# Reading a Minibinder Interface on an ArsR-Type Domain, Mutation by Mutation

The surface covered by the binder is mostly helical, with a strand edge and a loop at one side. It mixes two kinds of chemistry: small apolar patches made of leucine, valine, alanine and isoleucine, and a broad, positively charged area rich in arginine. The target is an HTH arsR-type domain-containing protein from bacteria; domains of this family are typically winged helix-turn-helix folds that bind DNA. The binder is a minibinder of 83 residues, and two of its helices make most of the contact.

Every structure and every outcome here is computed, not measured, so each statement about binding is a prediction.

Target sequence: MSLVSDDQLERAASIFRAAGDVSRLKLLHRLSDGEWCVTELAEAAGVGLSTVSQQLRLLRAERIVARRRAGKHIFYSLADAHVSDLIHSAIEHAAEPHSHDRHDDTDGA

Starting binder sequence: SPPRMTEEELEARLREAREDYEQDFRDFPDVYGDYLRRRRAAAGGTDEAEAEAELARERRRYRRDEDRFYRRFVREERARHAQ

A model of the two together, with the target as the first chain:
Amino acid sequence: MSLVSDDQLERAASIFRAAGDVSRLKLLHRLSDGEWCVTELAEAAGVGLSTVSQQLRLLRAERIVARRRAGKHIFYSLADAHVSDLIHSAIEHAAEPHSHDRHDDTDGA
Amino acid sequence: SPPRMTEEELEARLREAREDYEQDFRDFPDVYGDYLRRRRAAAGGTDEAEAEAELARERRRYRRDEDRFYRRFVREERARHAQ
């Protein structure tokens, strides 16, 4: 059984750093629904074109999203099922209640 | 040695990113023109001369912002490769 290389771990860390921003997570969440053109993403985010473009290029550089040109449109999608599962799991986990984290109202002081 | 991106692979990756950026800038009016006109019309702006002026301003802004982003991207990729 081979171990995970340091290089592989560094690449994974880069993916988490690129996705670990609320604005970028909003884009990734919308892309979980399918392929969207860049102008639709800008409209939905309510920000300028260069802001969305820069976020998408950063995500593409880490291969988190894929880009496809079709005529006048530039489309983005999540790169693969691994990315889709990662984003879905992170958002689903964040929605879980605190109930399994035991909390004691008694002060131990 | 462990598998790492070679210098040739790094340079090809940087060149590809540059080519994509340059193409998007060339195609800016075609890709974003209709969107910018729709957005302006929704806000009540119908002056054709102002619509053309806005397109030109947004294209210049896009180039400045993307040039800055590309320089940062190259710097960061080279630093990661050197590690």

In the starting model, helix 1 of the binder lays a row of acidic residues along the target's arginines. Binder Asp20 pairs with target Arg60, Asp24 with Arg57, Arg67 and Arg69, and Asp27 with Arg69. Further along the same helix, binder Val31, Tyr32, Tyr35 and Leu36 cover apolar ground around target Val38, Leu49 and Ile74. Helix 2 adds Tyr62, Asp65, Glu66, Phe69 and Phe73, which meet the target's helical stretch from Ser50 to Ala61.

Each trial changes the parent, meaning the best-ranked design so far. A mutation that ranks better joins the parent; any other is set aside.

## Trial 1: V31P

V31P ranks worse than the parent, which stays the starting design. Val31 sits on helix 1 of the binder, where it rests against the target's Lys72 and Ile74. Pro31 keeps the contact with Lys72 but loses Ile74. Elsewhere, binder Asp24 gives up its salt bridge with target Arg69 and Leu36 leaves Leu49, while Glu16 gains a salt bridge with Arg60. The likely reason is the lost apolar contact with Ile74, perhaps made worse by proline's poor fit within a helix.

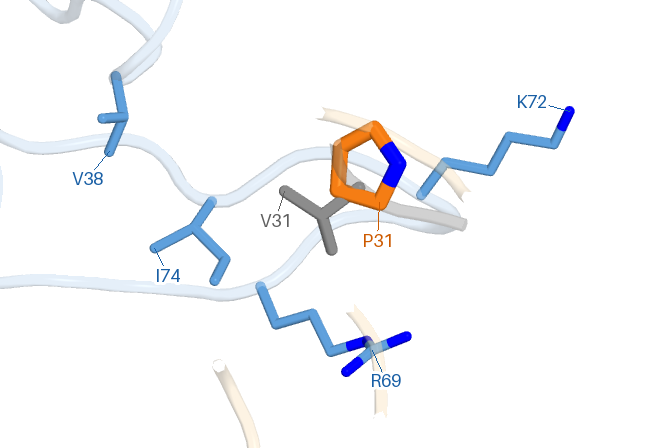
V31P in close-up, with the old side chain in gray, the new one in orange, and the target's Val38, Arg69, Lys72 and Ile74 in blue. In every panel, a dashed line is a polar contact in that particular model; the discussion ignores those that don't recur across predictions.

## Trial 2: D24Y

With D24Y, predicted affinity decreases by a large margin, and the parent is unchanged. Asp24, on helix 1, forms salt bridges with three target arginines: Arg57, Arg67 and Arg69. For Tyr24 the model gives no placement reliable enough to read contacts from. What can be said is that tyrosine has no negative charge to offer, which probably suits this arginine cluster badly.

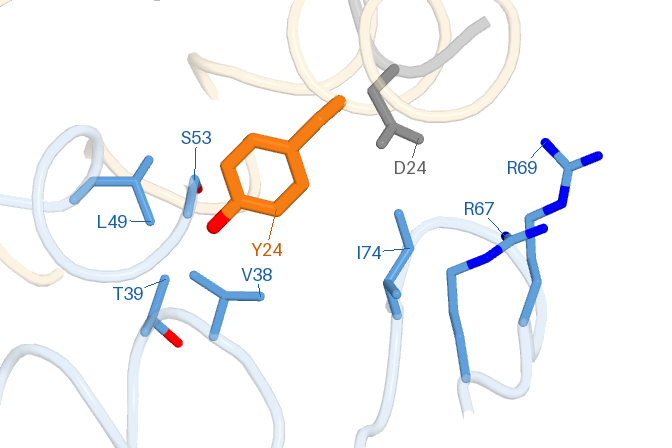
D24Y in close-up, drawn with target residues including Arg67, Arg69, Leu49 and Ile74.

## Trial 3: F69R

F69R is computed to be unfavorable, so the parent stands. On helix 2, Phe69 lies against the target's Arg57 and Leu58. Arg69 of the mutant binder makes only glancing contact with target Gln54 and Leu58. The swap trades an aromatic ring for a positive charge on a surface that is already rich in arginine, a plausible source of the loss.

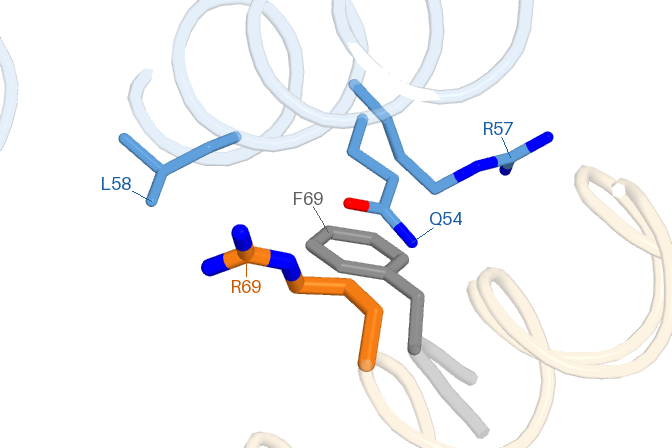
F69R in close-up, with the target's Gln54, Arg57 and Leu58.

## Trial 4: Y35A

Y35A is inferior to the parent by the score and is not kept. Tyr35 is a helix 1 residue whose ring spans the target's Thr39, Ala42, Glu43 and Leu49. Ala35 reaches Thr39 alone. The simplest reading is one of size: alanine is too small to cover the area that tyrosine fills.

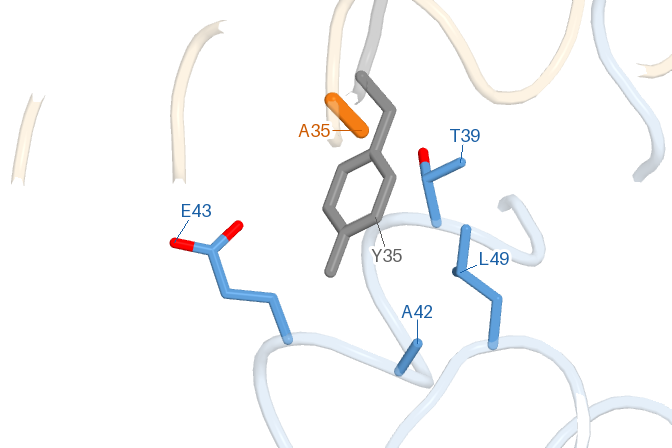
Y35A in close-up, with the target's Thr39, Ala42, Glu43 and Leu49.

## Trial 5: L14I

L14I ranks about the same as the parent, which is therefore retained. Leu14 is on helix 1 but has no lasting contact with the target, and neither does Ile14. Small shifts appear nearby: binder Asp20 gains a salt bridge with target Arg67, and binder Arg13 is no longer held close to the like-charged Arg63. Exchanging two apolar side chains of similar size, away from the target, would be expected to matter little.

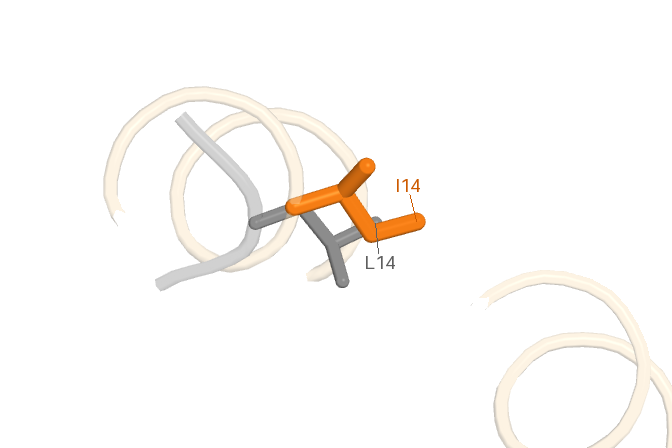
L14I in close-up, at a position with no target residue close enough to be drawn.

## Trial 6: R80H

For R80H the model sees no real change in predicted affinity, and the parent remains. Arg80, on helix 2, only grazes the target's Ser14 and Glu62, whereas His80 hydrogen-bonds to Arg17. Around it, binder Glu16 gains a salt bridge with Arg60, but Tyr35 and Leu36 both lose their packing against Leu49. Polar gains and apolar losses may roughly cancel, though the contacts cannot prove it.

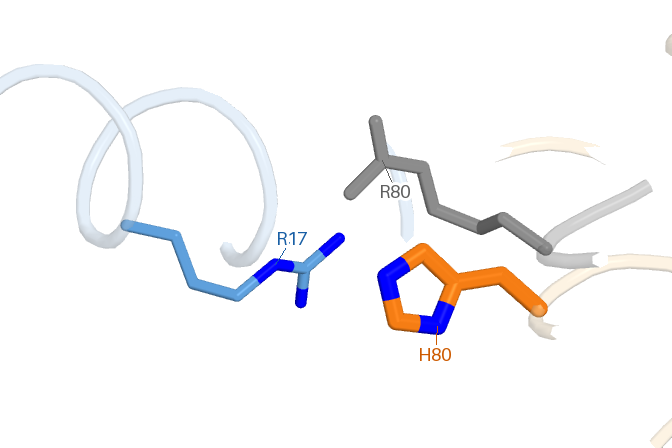
R80H in close-up, with the old binder laid onto the new pose and the target's Arg17 shown.

## Trial 7: Y21K

Y21K ranks better than the parent and is carried forward. Oddly, position 21 itself explains little: on helix 1, Tyr21 just brushes the target's Arg57, and Lys21 does the same. The visible differences lie nearby, where binder Glu16 now packs against target Arg60 and forms a salt bridge with it, and Asp20 packs on Arg67. Yet the same Glu16 bridge accompanied V31P and R80H, neither of which ranked better, so it cannot account for the gain alone. The contacts leave this improvement largely unexplained.

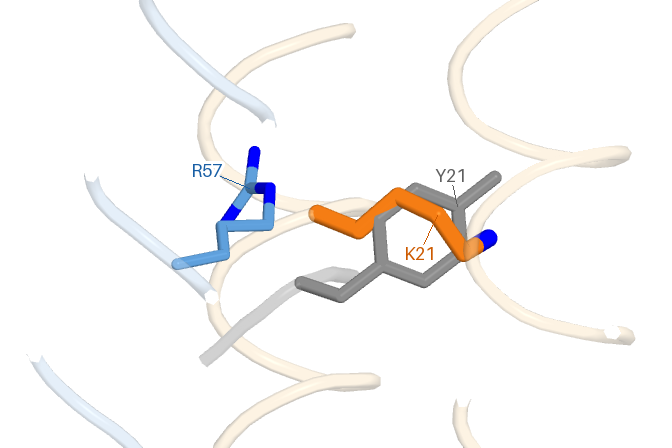
Y21K in close-up, with the target's Arg57.

## Trial 8: D24W

On the parent that now carries Y21K, D24W is far less likely to bind, by the model, and is dropped. Asp24 still bridges to the target's Arg57, Arg67 and Arg69. As with tyrosine at this position, the model cannot place Trp24 with any confidence, so no new contacts can be described. Both aromatic replacements remove the negative charge facing the arginines, and that shared loss is the likeliest cause.

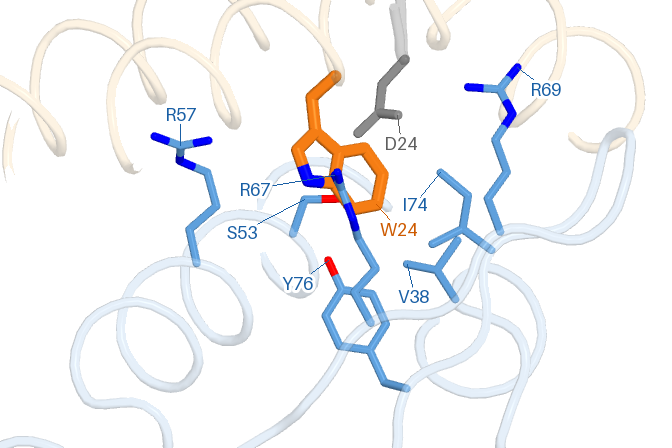
D24W in close-up, drawn with target residues including Arg57, Arg67, Arg69 and Ile74.

## Trial 9: Y62F

Y62F ranks far worse, leaving the parent as it was. Tyr62, on helix 2, packs against the target's Leu49, Ser50 and Ser53 and hydrogen-bonds to Ser53 and Arg57. Phe62 does no more than touch the two serines lightly. The two side chains differ by a single hydroxyl group, so the result suggests that a polar group is valuable beside these polar neighbors.

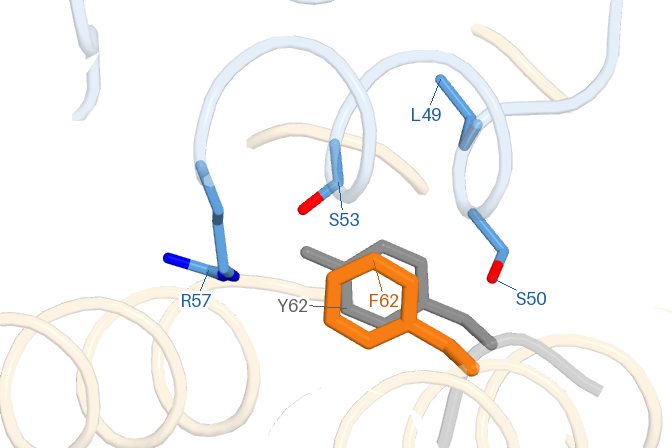
Y62F in close-up, with the target's Leu49, Ser50, Ser53 and Arg57.

## Trial 10: V31E

V31E is computed to be strongly unfavorable and goes no further. In this parent, Val31 packs on the target's Ile74. Glu31 turns up against His73 instead, and binder Glu66 loses a hydrogen bond to Ser53. A charged side chain is a poor partner for an isoleucine. Proline, though apolar, also lost Ile74 here, so that contact looks like the common thread.

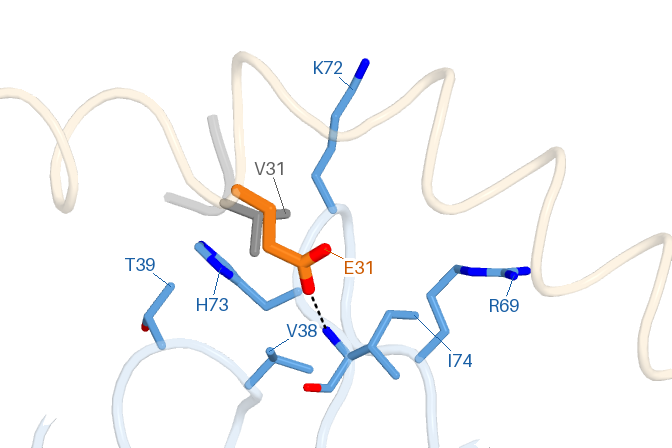
V31E in close-up, drawn with target residues including Lys72, His73 and Ile74.

## Trial 11: A17F

A17F is superior to the parent by the score and joins Y21K in the new parent. Ala17 lies on helix 1 without any steady contact, while Phe17 packs on the target's Arg57, Leu58 and Ala61. Binder Tyr32 also gains a hydrogen bond to Ser53. There are costs: the side chain of binder Arg13 loses its hydrogen bond to the backbone of Ala61, and Glu16 loses its salt bridge with Arg60. A large aromatic ring covering previously unused, partly apolar surface probably outweighs them.

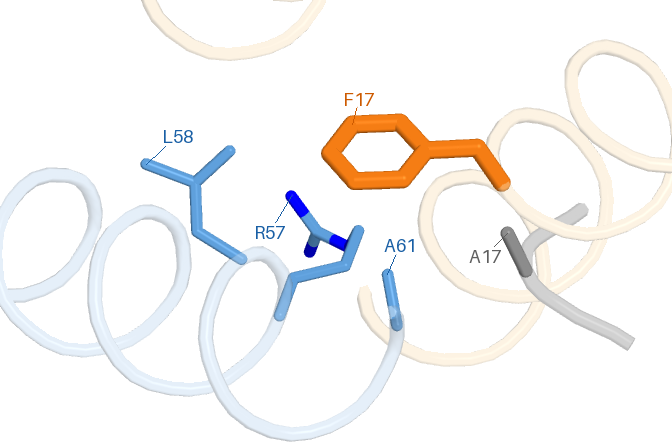
A17F in close-up, with the target's Arg57, Leu58 and Ala61.

## Trial 12: Y62A

Tested on the parent with both Y21K and A17F, Y62A ranks worse and is rejected. Tyr62 here packs on the target's Leu49, Ser50 and Ser53 and hydrogen-bonds to Ser53. Ala62 merely skims Ser50. Binder Tyr32 suffers too, losing its packing on Val38 and Thr39 and its hydrogen bond to Ser53. Alanine lacks both the ring and the hydroxyl, which fits the loss. Phenylalanine fell further at this position, but it was tried on a different parent, so the two drops are not strictly comparable.

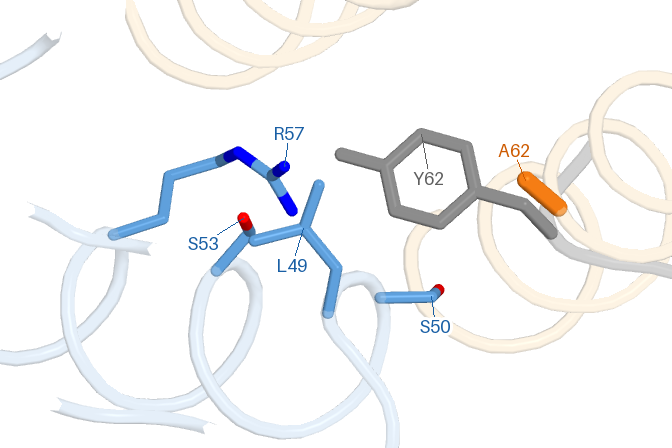
Y62A in close-up, with the target's Leu49, Ser50, Ser53 and Arg57.

## Trial 13: F17Y

Predicted affinity decreases greatly with F17Y, and the parent holds. Phe17 packs on the target's Arg57, Leu58 and Ala61; Tyr17 keeps only Arg57. Binder Arg13 and Glu16 recover their contacts with Ala61 and Arg60, but Glu66 loses its packing on Ser50 and its hydrogen bond to Gln54. The added hydroxyl makes the ring more polar, which may sit poorly against Leu58 and Ala61.

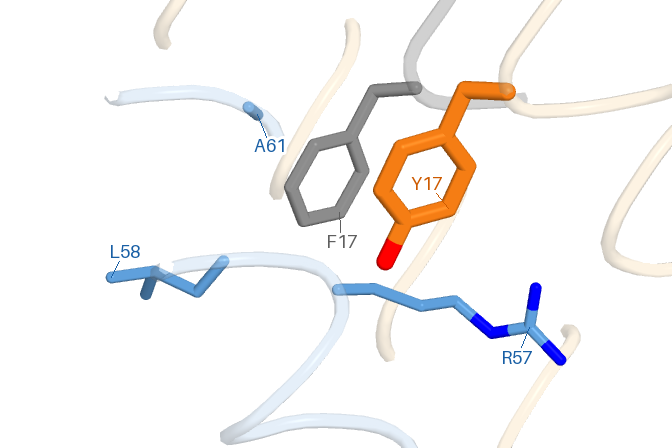
F17Y in close-up, with the target's Arg57, Leu58 and Ala61.

## Trial 14: D65S

D65S leaves the ranking essentially level, so the parent is kept. The side chain of Asp65, on helix 2, hydrogen-bonds to the target's Ser50 and packs on it, while the residue's backbone hydrogen-bonds to Gln54. Ser65 keeps the backbone bond, and its side chain bonds to both Ser50 and Gln54. At this spot, hydrogen-bonding ability seems to matter more than negative charge.

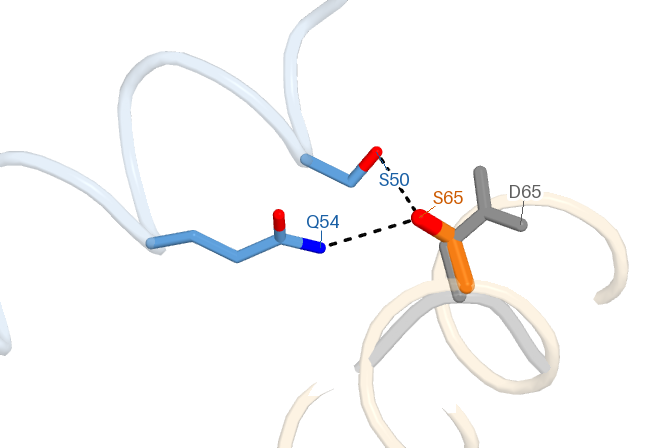
D65S in close-up, with the target's Ser50 and Gln54.

## Trial 15: L36I

L36I is neither better nor worse than the parent in any meaningful way, and it is not adopted. Leu36, toward the far end of helix 1, packs on the target's Leu49, and Ile36 does likewise. The two side chains are equally apolar and similar in size, so an even result is unsurprising.

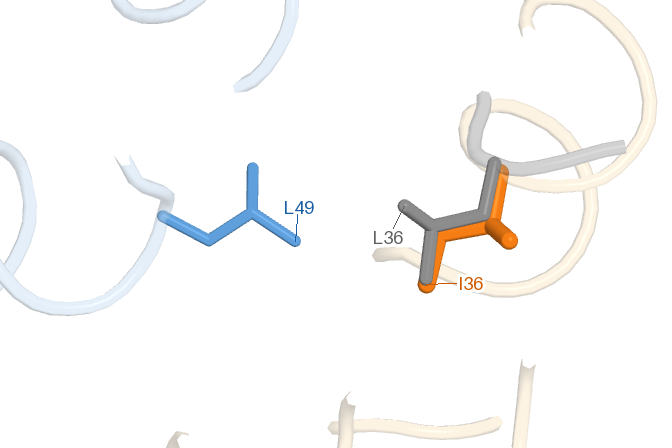
L36I in close-up, with the target's Leu49.

## Trial 16: F17L

F17L is far less likely to bind, by the model, and the parent survives. Leu17 packs on the target's Arg60 and Ala61 but gives up the Arg57 and Leu58 contacts that Phe17 makes. Binder Tyr32 also loses its hydrogen bond to Ser53, and Tyr35 its packing on Leu49. Leucine is smaller and has no aromatic ring, so it probably covers this patch less well. Tyrosine and leucine share one loss here: contact with Leu58.

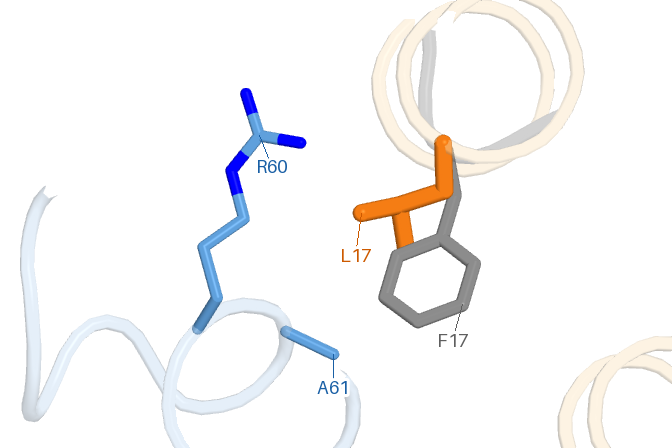
F17L in close-up, with the old binder laid onto the new pose and the target's Arg60 and Ala61 shown.

## Trial 17: R80M

R80M makes no clear difference to the ranking, and the parent is retained. Arg80 packs on the target's Arg17 despite their matching positive charges; Met80 has only slight contact with it. Binder Asp30 gains a salt bridge with Arg69, while Phe28 loses Leu49 and Asp65 loses its side-chain contacts with Ser50. Relief from like-charge repulsion may offset some of what is lost.

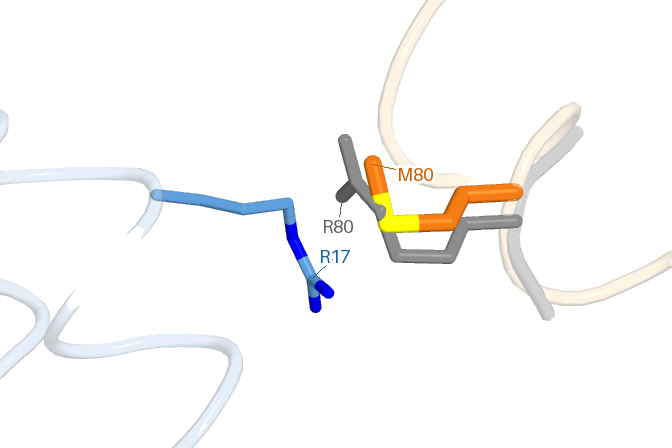
R80M in close-up, with the target's Arg17.

## Trial 18: E66N

E66N also ranks level with its parent and is not carried forward. Glu66, on helix 2, packs on the target's Ser50, hydrogen-bonds to Gln54 and forms a salt bridge with Arg57. Asn66 retains only a hydrogen bond to Arg57, and binder Tyr32 loses its own to Ser53. A neutral polar side chain can still engage Arg57, which may be part of the answer, but the contacts do not explain why the other losses cost so little.

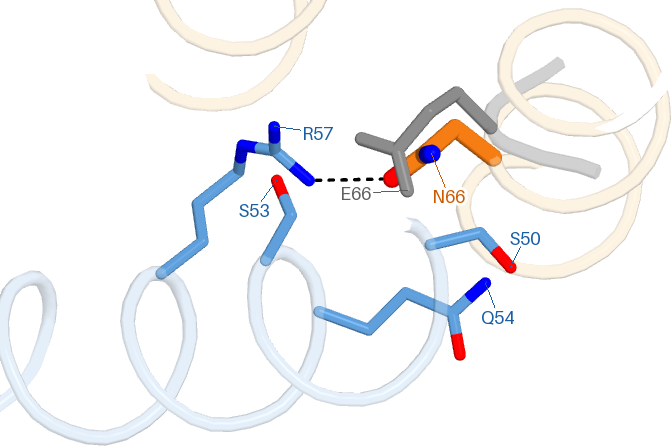
E66N in close-up, with the target's Ser50, Ser53, Gln54 and Arg57.

## The Best Design: Y21K + A17F

The overall best design carries Y21K + A17F, and it ranks far better than the starting binder. Its modelled interface is confident. Binder Asp20, Asp24 and Asp27 form salt bridges with the target's arginines, Phe17 covers Arg57, Leu58 and Ala61, and Arg4 and Arg13 pair with the target's Glu10 and Glu62.

Final binder sequence: SPPRMTEEELEARLREFREDKEQDFRDFPDVYGDYLRRRRAAAGGTDEAEAEAELARERRRYRRDEDRFYRRFVREERARHAQ

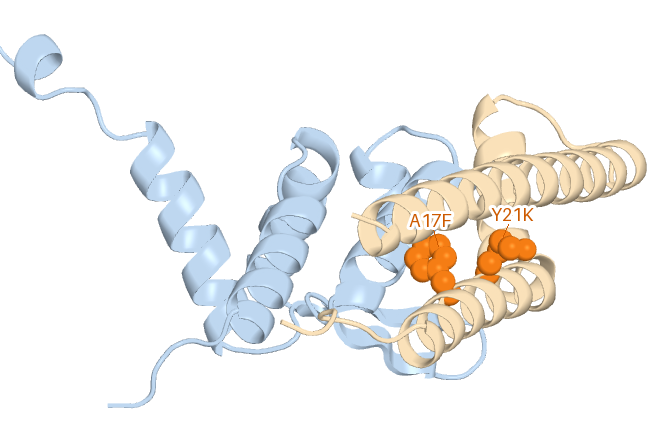
The whole final complex, with the target in pale blue, the binder in pale orange, and the side chains changed by Y21K and A17F as orange spheres.

## What This Target Wants from a Binder

The predictions favor a binder that matches the target's two chemistries position by position. Facing Arg57, Arg67 and Arg69, they favor an acidic side chain at binder position 24; both bulky aromatics tried there rank far worse. Asp20 and Asp27 appear to play similar roles, but neither was varied.

Against Leu58 and its neighbors, position 17 favors phenylalanine specifically. Alanine, tyrosine and leucine all rank lower, so size, apolar character and aromaticity seem to count together. Position 69 favors an aromatic over a positive charge.

Near Ile74, position 31 favors valine, an apolar side chain that keeps that contact; proline and glutamate both lose it. Around Leu49, position 35 favors a large ring over alanine, while position 36 accepts either leucine or isoleucine. Position 62 favors tyrosine, whose ring and hydroxyl both appear useful beside Leu49, Ser50 and Ser53.

Other positions are more forgiving. Serine serves as well as aspartate at 65, asparagine as well as glutamate at 66, and histidine or methionine as well as arginine at 80. Lysine is favored over tyrosine at 21, for reasons the contacts do not reveal.

What the predictions advise against is removing negative charge opposite the arginine cluster, placing positive charge at position 69, putting charge against Ile74, or shrinking the rings that cover Leu49 and Leu58.